A tyrosine flanked by leucines, near the end of a helix, is the landmark of this site on the HPt domain-containing protein from Nitrogeniibacter mangrovi.

Target sequence: MNLETLEALGDASVPRLEDDSEAERQALARWLHSTKGALASVGLQALAKAIEEAERDVSDGAVPAPRVNDTVEAIGRRLGPAVAELRRYLETPVCSG

Starting design, an 88-residue minibinder: SEFVRMLKRAGNEGEALSLIQLTLFLISEKIRKGEYSLQLLKKWRTTAREMRDFLNGQEESREVREVRRRVERMIRRIERLIRELENN

In silico complex, binder last:
């Protein structure tokens, strides 16, 4: 399990297409592929499937950069806050509450 | 509890099961790395019991049974660690 990928999602460090170059699209596709694998390995299949669809959109080239960025940001919004909230919860003893 | 509120915010069974599995993974990683205390273990035991209670309220399926099995193993693992710390 790649914990660094989950940390990036929790910190809202989700990549985006700035110049919409072929190199940026290939890098985003690689990031999505790695993230899909990490999520599938911990049983988050529905989110992994959403990432698989985003990976296809990025590789298509016909999907404009703003739409790709919106999709990737929506995926981050579904998982990032949950990971961050869970980490904070798990690391905080009850006695402070 | 805070975790029960997170479960309620999940909105459907699939997202709740995903939250449970992610939480189990995070607890397992902290245990493997030795990043725990008696206080934290007792909190995680409560969290895992809340997971079990949620799952016992769901309609039975292969996925629910599998996730429940993982939760029960984690409860036993946490209970062993608590006993070790309290007895040593």
């Amino acid at each position: 399990m790649n914990l660094e990928t989950l940390e990036a999602l929790g910190d809202a460090s989700v990549p985006r297409l700035e110049d919409d170059s072929e190199a940026e699209r290939q890098a985003l596709a690689r990031w999505l592929h790695s993230t899909k694998g990490a999520l599938a390995s911990v049983g988050l299949q529905a989110l992994a499937k959403a990432i698989e669809e985003a990976e296809r959109d990025v590789s298509d080239g016909a999907v404009p950069a703003p739409r790709v960025n919106d999709t990737v940001e929506a995926i981050g919004r579904r998982l990032g806050p949950a990971v961050a909230e869970l980490r904070r919860y798990l690391e905080t003893p009850v006695c402070s509450g | 509890s805070e975790f029960v509120r997170m479960l309620k915010r999940a909105g459907n069974e699939g997202e709740a099961l995903s939250l449970i599995q992610l939480t189990l993974f995070l607890i397992s990683e902290k245990i493997r790395k030795g990043e725990y205390s008696l206080q934290l273990l007792k909190k995680w035991r409560t969290t895992a019991r809340e997971m079990r209670d949620f799952l016992n309220g769901q309609e039975e399926s292969r996925e629910v049974r599998e996730v429940r099995r993982r939760v029960e193993r984690m409860i036993r693992r946490i209970e062993r660690l608590i006993r070790e710390l309290e007895n040593n």

The structures and every rise or fall in binding are computed, with no measurement to confirm them.

The landmark is target Tyr89, held between the binder's first and third helices. The binder's second helix lies across target Leu86 and Leu90, and at the edges binder Arg9 and Lys30 form salt bridges with target Glu85 and Glu91, respectively.

## Trial 1: E2D/L40F

Binder Glu2 rests on target Tyr89, near the like charge of Glu85, while binder Leu40 lies against target Glu91 and Pro93. With both swaps, predicted affinity is far lower than for the starting design. The variant cannot be placed reliably on the target. A phenyl ring may be too bulky where the target's helix ends, but the two effects are not separated.

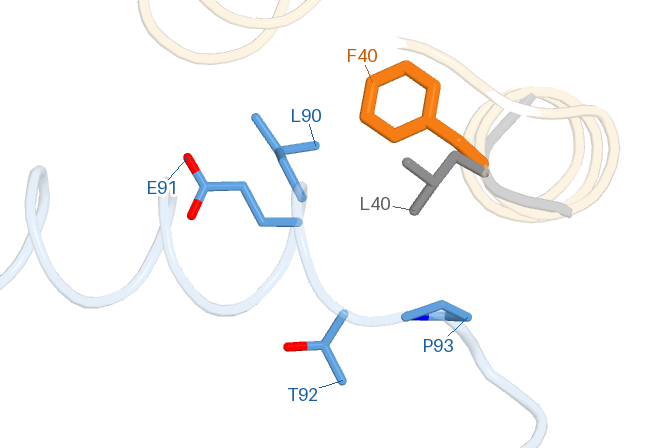
L40F laid onto the earlier pose, with the old side chain gray, the new one orange and target Leu90, Glu91, Thr92 and Pro93 blue. The close-ups each come from a single predicted structure, whose polar contacts are dashed; a bond that most other predictions lack is treated as absent in the text.

## Trial 2: T23V/E50K

Binder Thr23 contacts target Leu86 and Leu90, and binder Glu50 only grazes target Tyr89. The pair is computed to be unfavorable, so the starting design stays. Valine would seem a natural partner for leucines, and without a trustworthy pose the contacts cannot explain the loss.

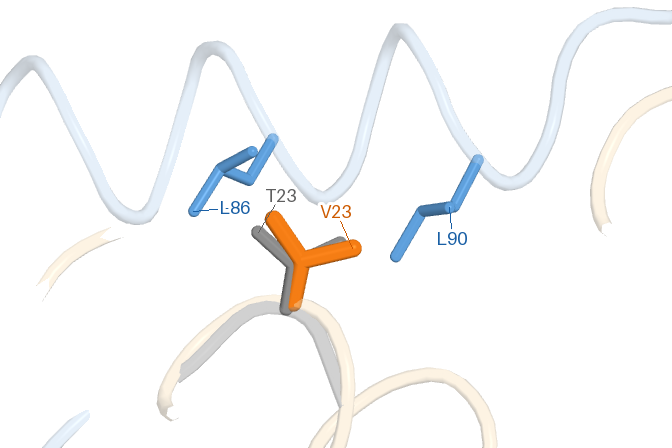
T23V laid onto the earlier pose, beside target Leu86 and Leu90.

## Trial 3: E2D/S18D

Binder Glu2, on target Tyr89, is shortened again, and binder Ser18, which just brushes target Leu44, becomes an acid. Predicted affinity increases greatly, and both swaps are carried forward.

Asp18 nestles against target Leu44 and Ala46 and hydrogen-bonds to the backbone of Gln45, Ala46 and Leu47. These residues begin a helix, so the carboxylate probably caps its exposed amide groups. Binder Glu15 also gains a salt bridge to target Arg78, although binder Trp44 loses its packing against target Leu90. Asp2 stays on target Tyr89, clear of Glu85, and its presence here casts suspicion on L40F in the first trial.

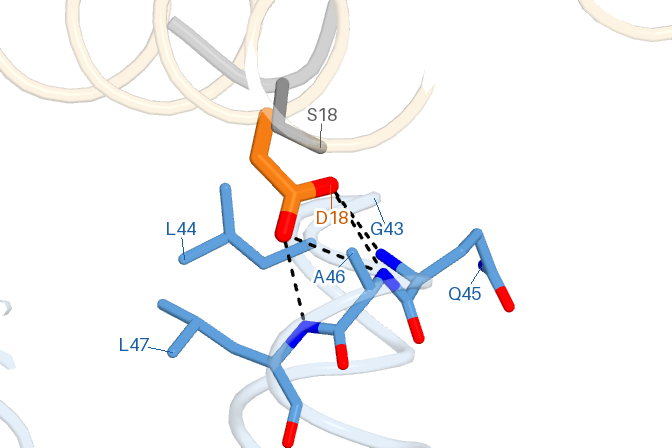
S18D with the target segment from Gly43 to Leu47.

## Trial 4: F54Y/Q58R

Neither Phe54, in the binder's third helix, nor Gln58, in the following loop, keeps a steady hold on the target. Predicted affinity is essentially unchanged, and the swaps are not kept. The new side chains make no lasting contact either, which probably explains the indifference.

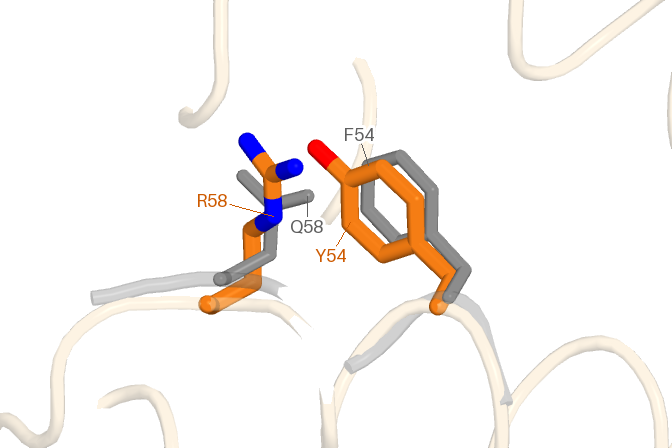
F54Y and Q58R, with no target residue near enough to draw.

## Trial 5: L19F/L26E

Binder Leu19 and Leu26 both touch target Leu86, and Leu26 also reaches Leu90. By the model, the variant is about as likely to bind as the best design so far, which stands. Phe19 still meets target Leu86, though binder Phe3 no longer does. Glu26 leaves the leucines for a salt bridge with target Arg87, which may offset the lost hydrophobic contact.

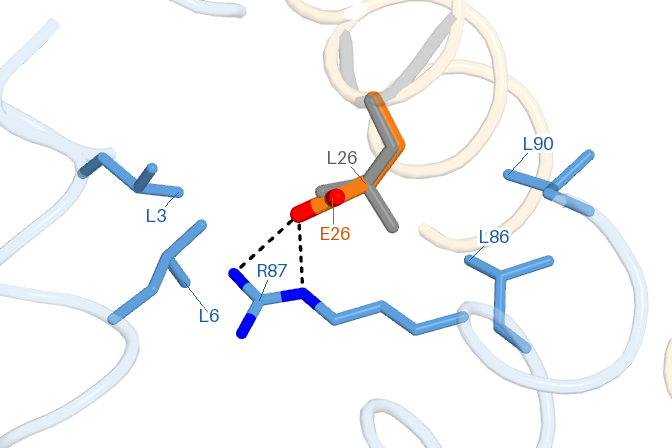
L26E among target Leu3, Leu6, Leu86, Arg87 and Leu90.

## Trial 6: F3A/K30E

Binder Phe3 covers target Leu86 and Tyr89, while binder Lys30 pairs with target Glu91 near the like charge of Arg87. These swaps are predicted to destabilize the complex. Ala3 scarcely reaches the ring's former partners, and Glu30 puts a negative charge beside target Glu91. The second helix's contacts also rearrange. Lost packing and repulsion could each contribute.

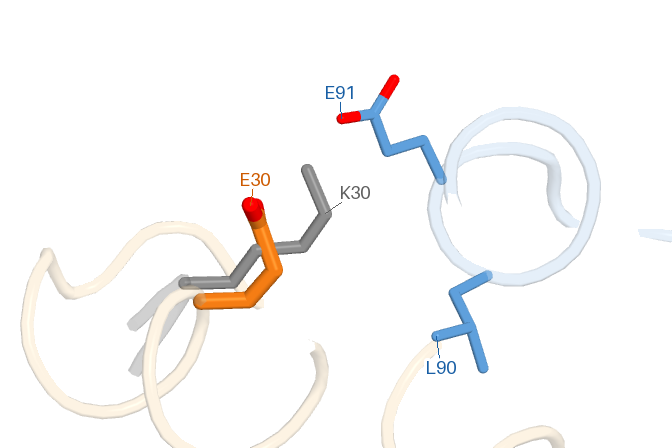
K30E next to target Leu90 and Glu91.

## Trial 7: D18S/Q39E

Binder Asp18, bonded to the target backbone from Gln45 to Leu47, returns to serine, and binder Gln39, against target Pro93, takes on a charge. Predicted affinity decreases. Ser18 makes none of those hydrogen bonds, and Glu39 hardly reaches the proline. The missing cap is a likely cause, though Q39E may share the blame.

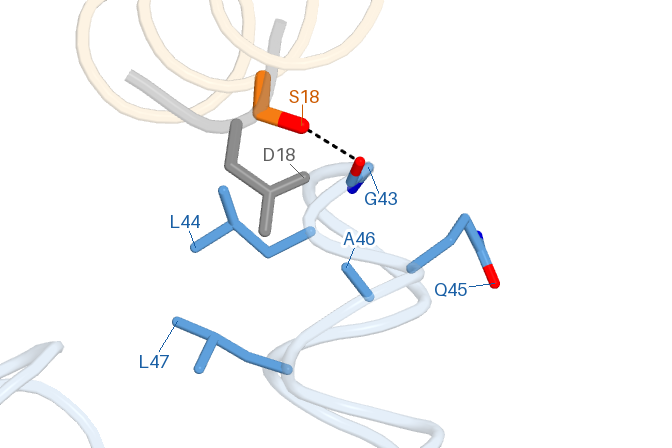
D18S beside target Gly43 through Leu47.

## Trial 8: I27F/K30V

Binder Ile27 leans on target Leu90, and binder Lys30 holds its salt bridge to target Glu91. The double swap is much less likely to bind, by the model, and yields no dependable pose. Crowding by the ring and loss of the charge pair are both plausible, the latter echoing K30E.

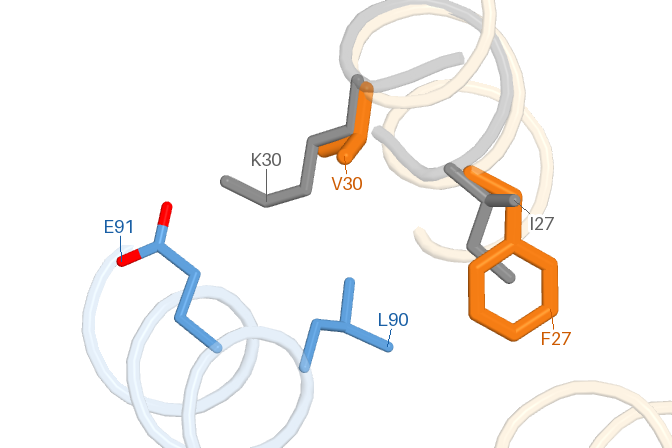
I27F and K30V with target Leu90 and Glu91.

## Trial 9: D18N/L22V

Binder Asp18, at the start of the target's Gln45 helix, becomes its neutral amide, while binder Leu22, on target Leu44 and Leu86, shrinks. This is computed to be strongly unfavorable. No reliable pose emerges, but asparagine should cap a helix less well than aspartate, and valine may fall short of the leucines.

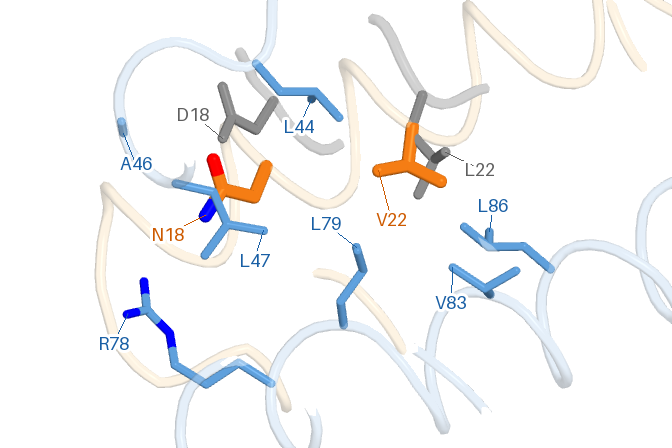
D18N and L22V with target residues including Leu44, Ala46, Leu47 and Leu86.

## Trial 10: G14F/E63S

At the rim, binder Gly14 skims target Ala46 and binder Glu63 skims target Gln45. Predicted affinity holds about level, and neither swap is retained. Even phenylalanine makes only glancing contact with the alanine, and Ser63 has no steady partner, so both positions seem peripheral.

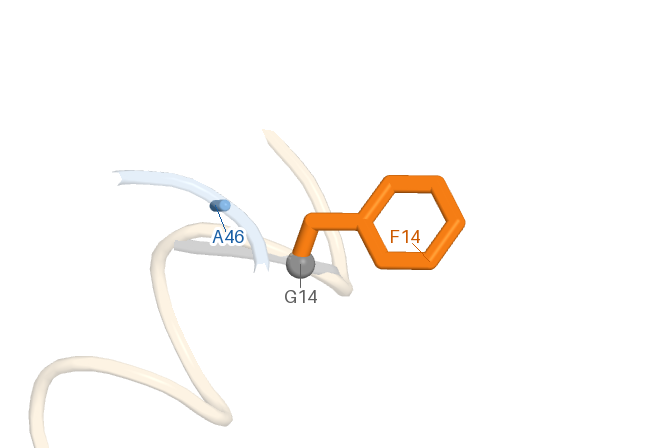
G14F near target Ala46.

## Trial 11: R5K/D18E

Binder Arg5 has no regular target partner, whereas binder Asp18 engages the backbone of target Gln45, Ala46 and Leu47. Both swaps preserve charge, yet predicted affinity is far lower. Lys5 stays out of contact, Glu18 retains only the hydrogen bond to target Ala46, and binder Glu15 loses its bridge to target Arg78. The extra methylene probably carries the carboxylate out of capping position.

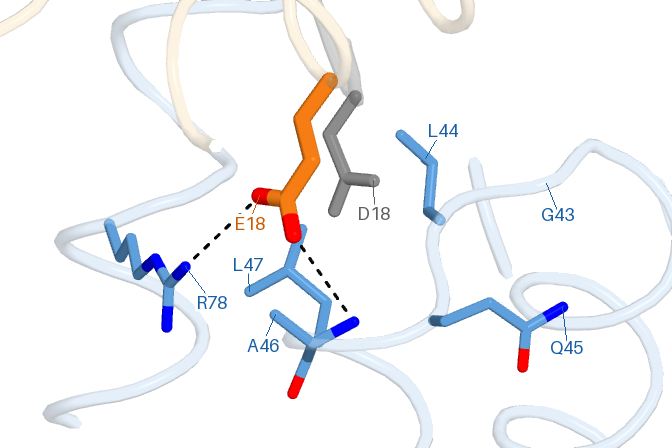
D18E with target Gly43 through Leu47 and Arg78.

## Trial 12: D18S/E50K

Serine replaces binder Asp18 at the target's Gln45 helix, and lysine replaces binder Glu50 at the fringe of target Tyr89. The combination is predicted to destabilize the complex severely. The binder shifts, with Ser18 bonding instead to the backbone of target Gly43 and Lys50 just reaching target Gly97. The bridge to target Arg78 and some packing on Leu86 disappear. Losing the cap probably matters, but E50K has now appeared in another losing pair too.

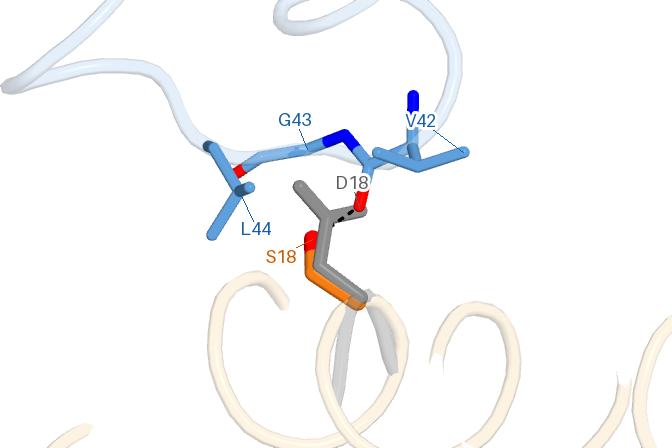
D18S, with the old binder laid onto the new pose, beside target Val42, Gly43 and Leu44.

## Trial 13: K8R/V67T

Lys8 lies in the binder's first helix and Val67 in its fourth, neither in steady contact with the target. Predicted affinity is higher, making this the best design so far. Arg8 and Thr67 also stay off the interface, but binder Trp44 settles back on target Leu90, and binder Arg70 hydrogen-bonds to the backbone of target Val42. The effect looks indirect, and the contacts do not show how either swap produces it.

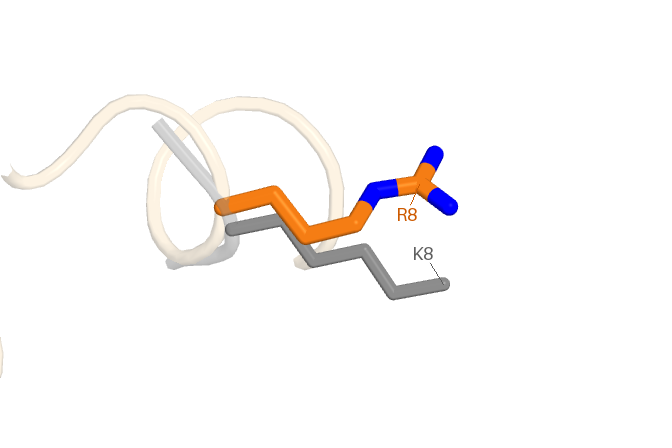
K8R, with no target residue near enough to draw.

## Trial 14: L22I/F25Y

Binder Leu22 sits among target Leu44, Val83 and Leu86, and binder Phe25 among target Leu3, Leu6 and Val42. Together the swaps are computed to be unfavorable. Ile22 trades target Val83 for Leu6. Tyr25 reaches target Met1 and bonds to the backbone of Leu3, but leaves Leu6 and Val42. The original shapes may fit this hydrophobic patch well enough that a new hydrogen bond cannot compensate.

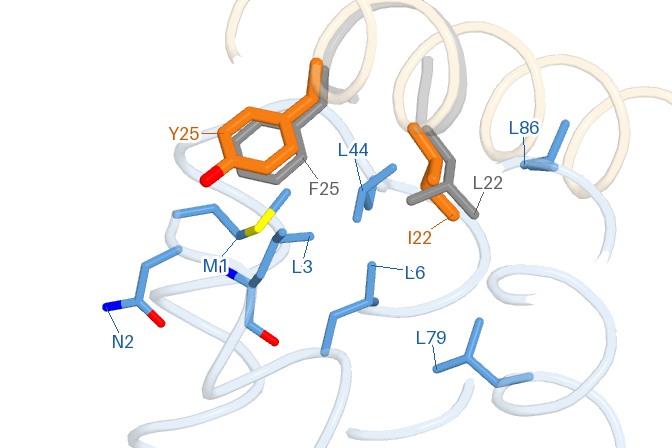
L22I and F25Y with target residues including Met1, Leu3, Leu6, Leu44 and Leu86.

## Trial 15: L17Y/D18S

Binder Leu17 makes no sustained target contact, while its neighbor Asp18 holds the backbone of target Gln45 to Leu47. Predicted affinity decreases sharply. Tyr17 finds no partner, Ser18 merely brushes target Leu44 and Ala46, and binder Arg70 lets go of target Val42. Although never tested alone, every replacement of Asp18 has come with a predicted loss, which supports the capping explanation.

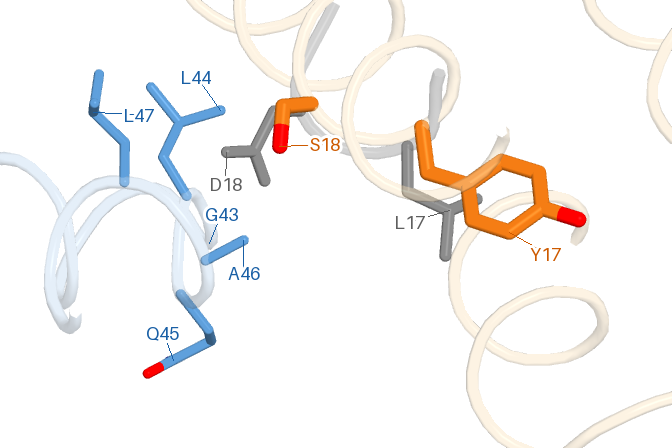
L17Y and D18S beside target Gly43 through Leu47.

## Trial 16: D2E/Q21N

Binder Asp2, on target Tyr89, reverts to glutamate, and binder Gln21, against target Gly43, is shortened. The swaps are predicted to stabilize the complex, and both are kept. Asn21 adds a hydrogen bond to the backbone of target Gly43, while Glu2 again lies near target Glu85. Binder Phe3 loses target Leu86, and binder Arg70 loses target Val42. The new backbone bond is the likelier source of the gain, though Q21N is not isolated.

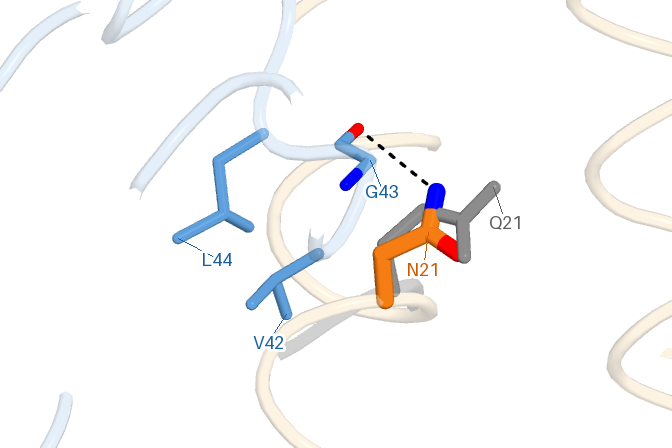
Q21N with target Val42, Gly43 and Leu44.

## The resulting design

The overall best comes from trial 16. It differs from the start by K8R/S18D/Q21N/V67T, has a confidently modelled interface, and its predicted affinity is far higher.

Final sequence: SEFVRMLRRAGNEGEALDLINLTLFLISEKIRKGEYSLQLLKKWRTTAREMRDFLNGQEESREVRETRRRVERMIRRIERLIRELENN

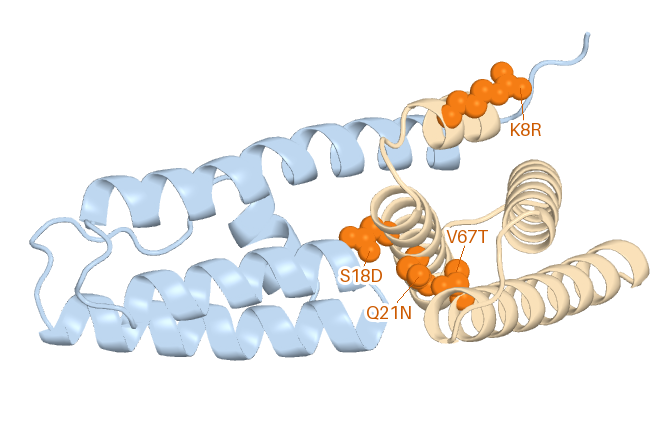
The final complex, with the target pale blue, the binder pale orange and side chains that differ from the start as orange spheres.

## What this target wants

The predictions favor a hydrophobic center bordered by precisely placed polar groups. Binder Leu19, Leu22, Thr23, Leu26, Ile27 and Trp44 cover the patch around target Leu86 and Leu90, and binder Phe25 covers target Leu3, Leu6 and Val42. Binder Phe3, Met6, Lys43 and Thr47 surround target Tyr89 with packing and hydrogen bonds.

The clearest computed preference is for aspartate at binder position 18, where both charge and length appear to suit the start of the target's Gln45 helix. More tentatively, a short amide at 21 suits the backbone of target Gly43. Binder Arg9, Glu15 and Lys30 complement target Glu85, Arg78 and Glu91, respectively.

With the caveat that all swaps came in pairs, the predictions argue against serine, asparagine or glutamate at binder position 18, removing the positive charge at 30, and putting lysine at 50. They also disfavor phenylalanine at 27 or 40, beta-branching at 22, valine at 23, tyrosine at 25 and alanine at 3. They favor keeping the fitted hydrophobic center and meeting the target's exposed backbone with short polar side chains.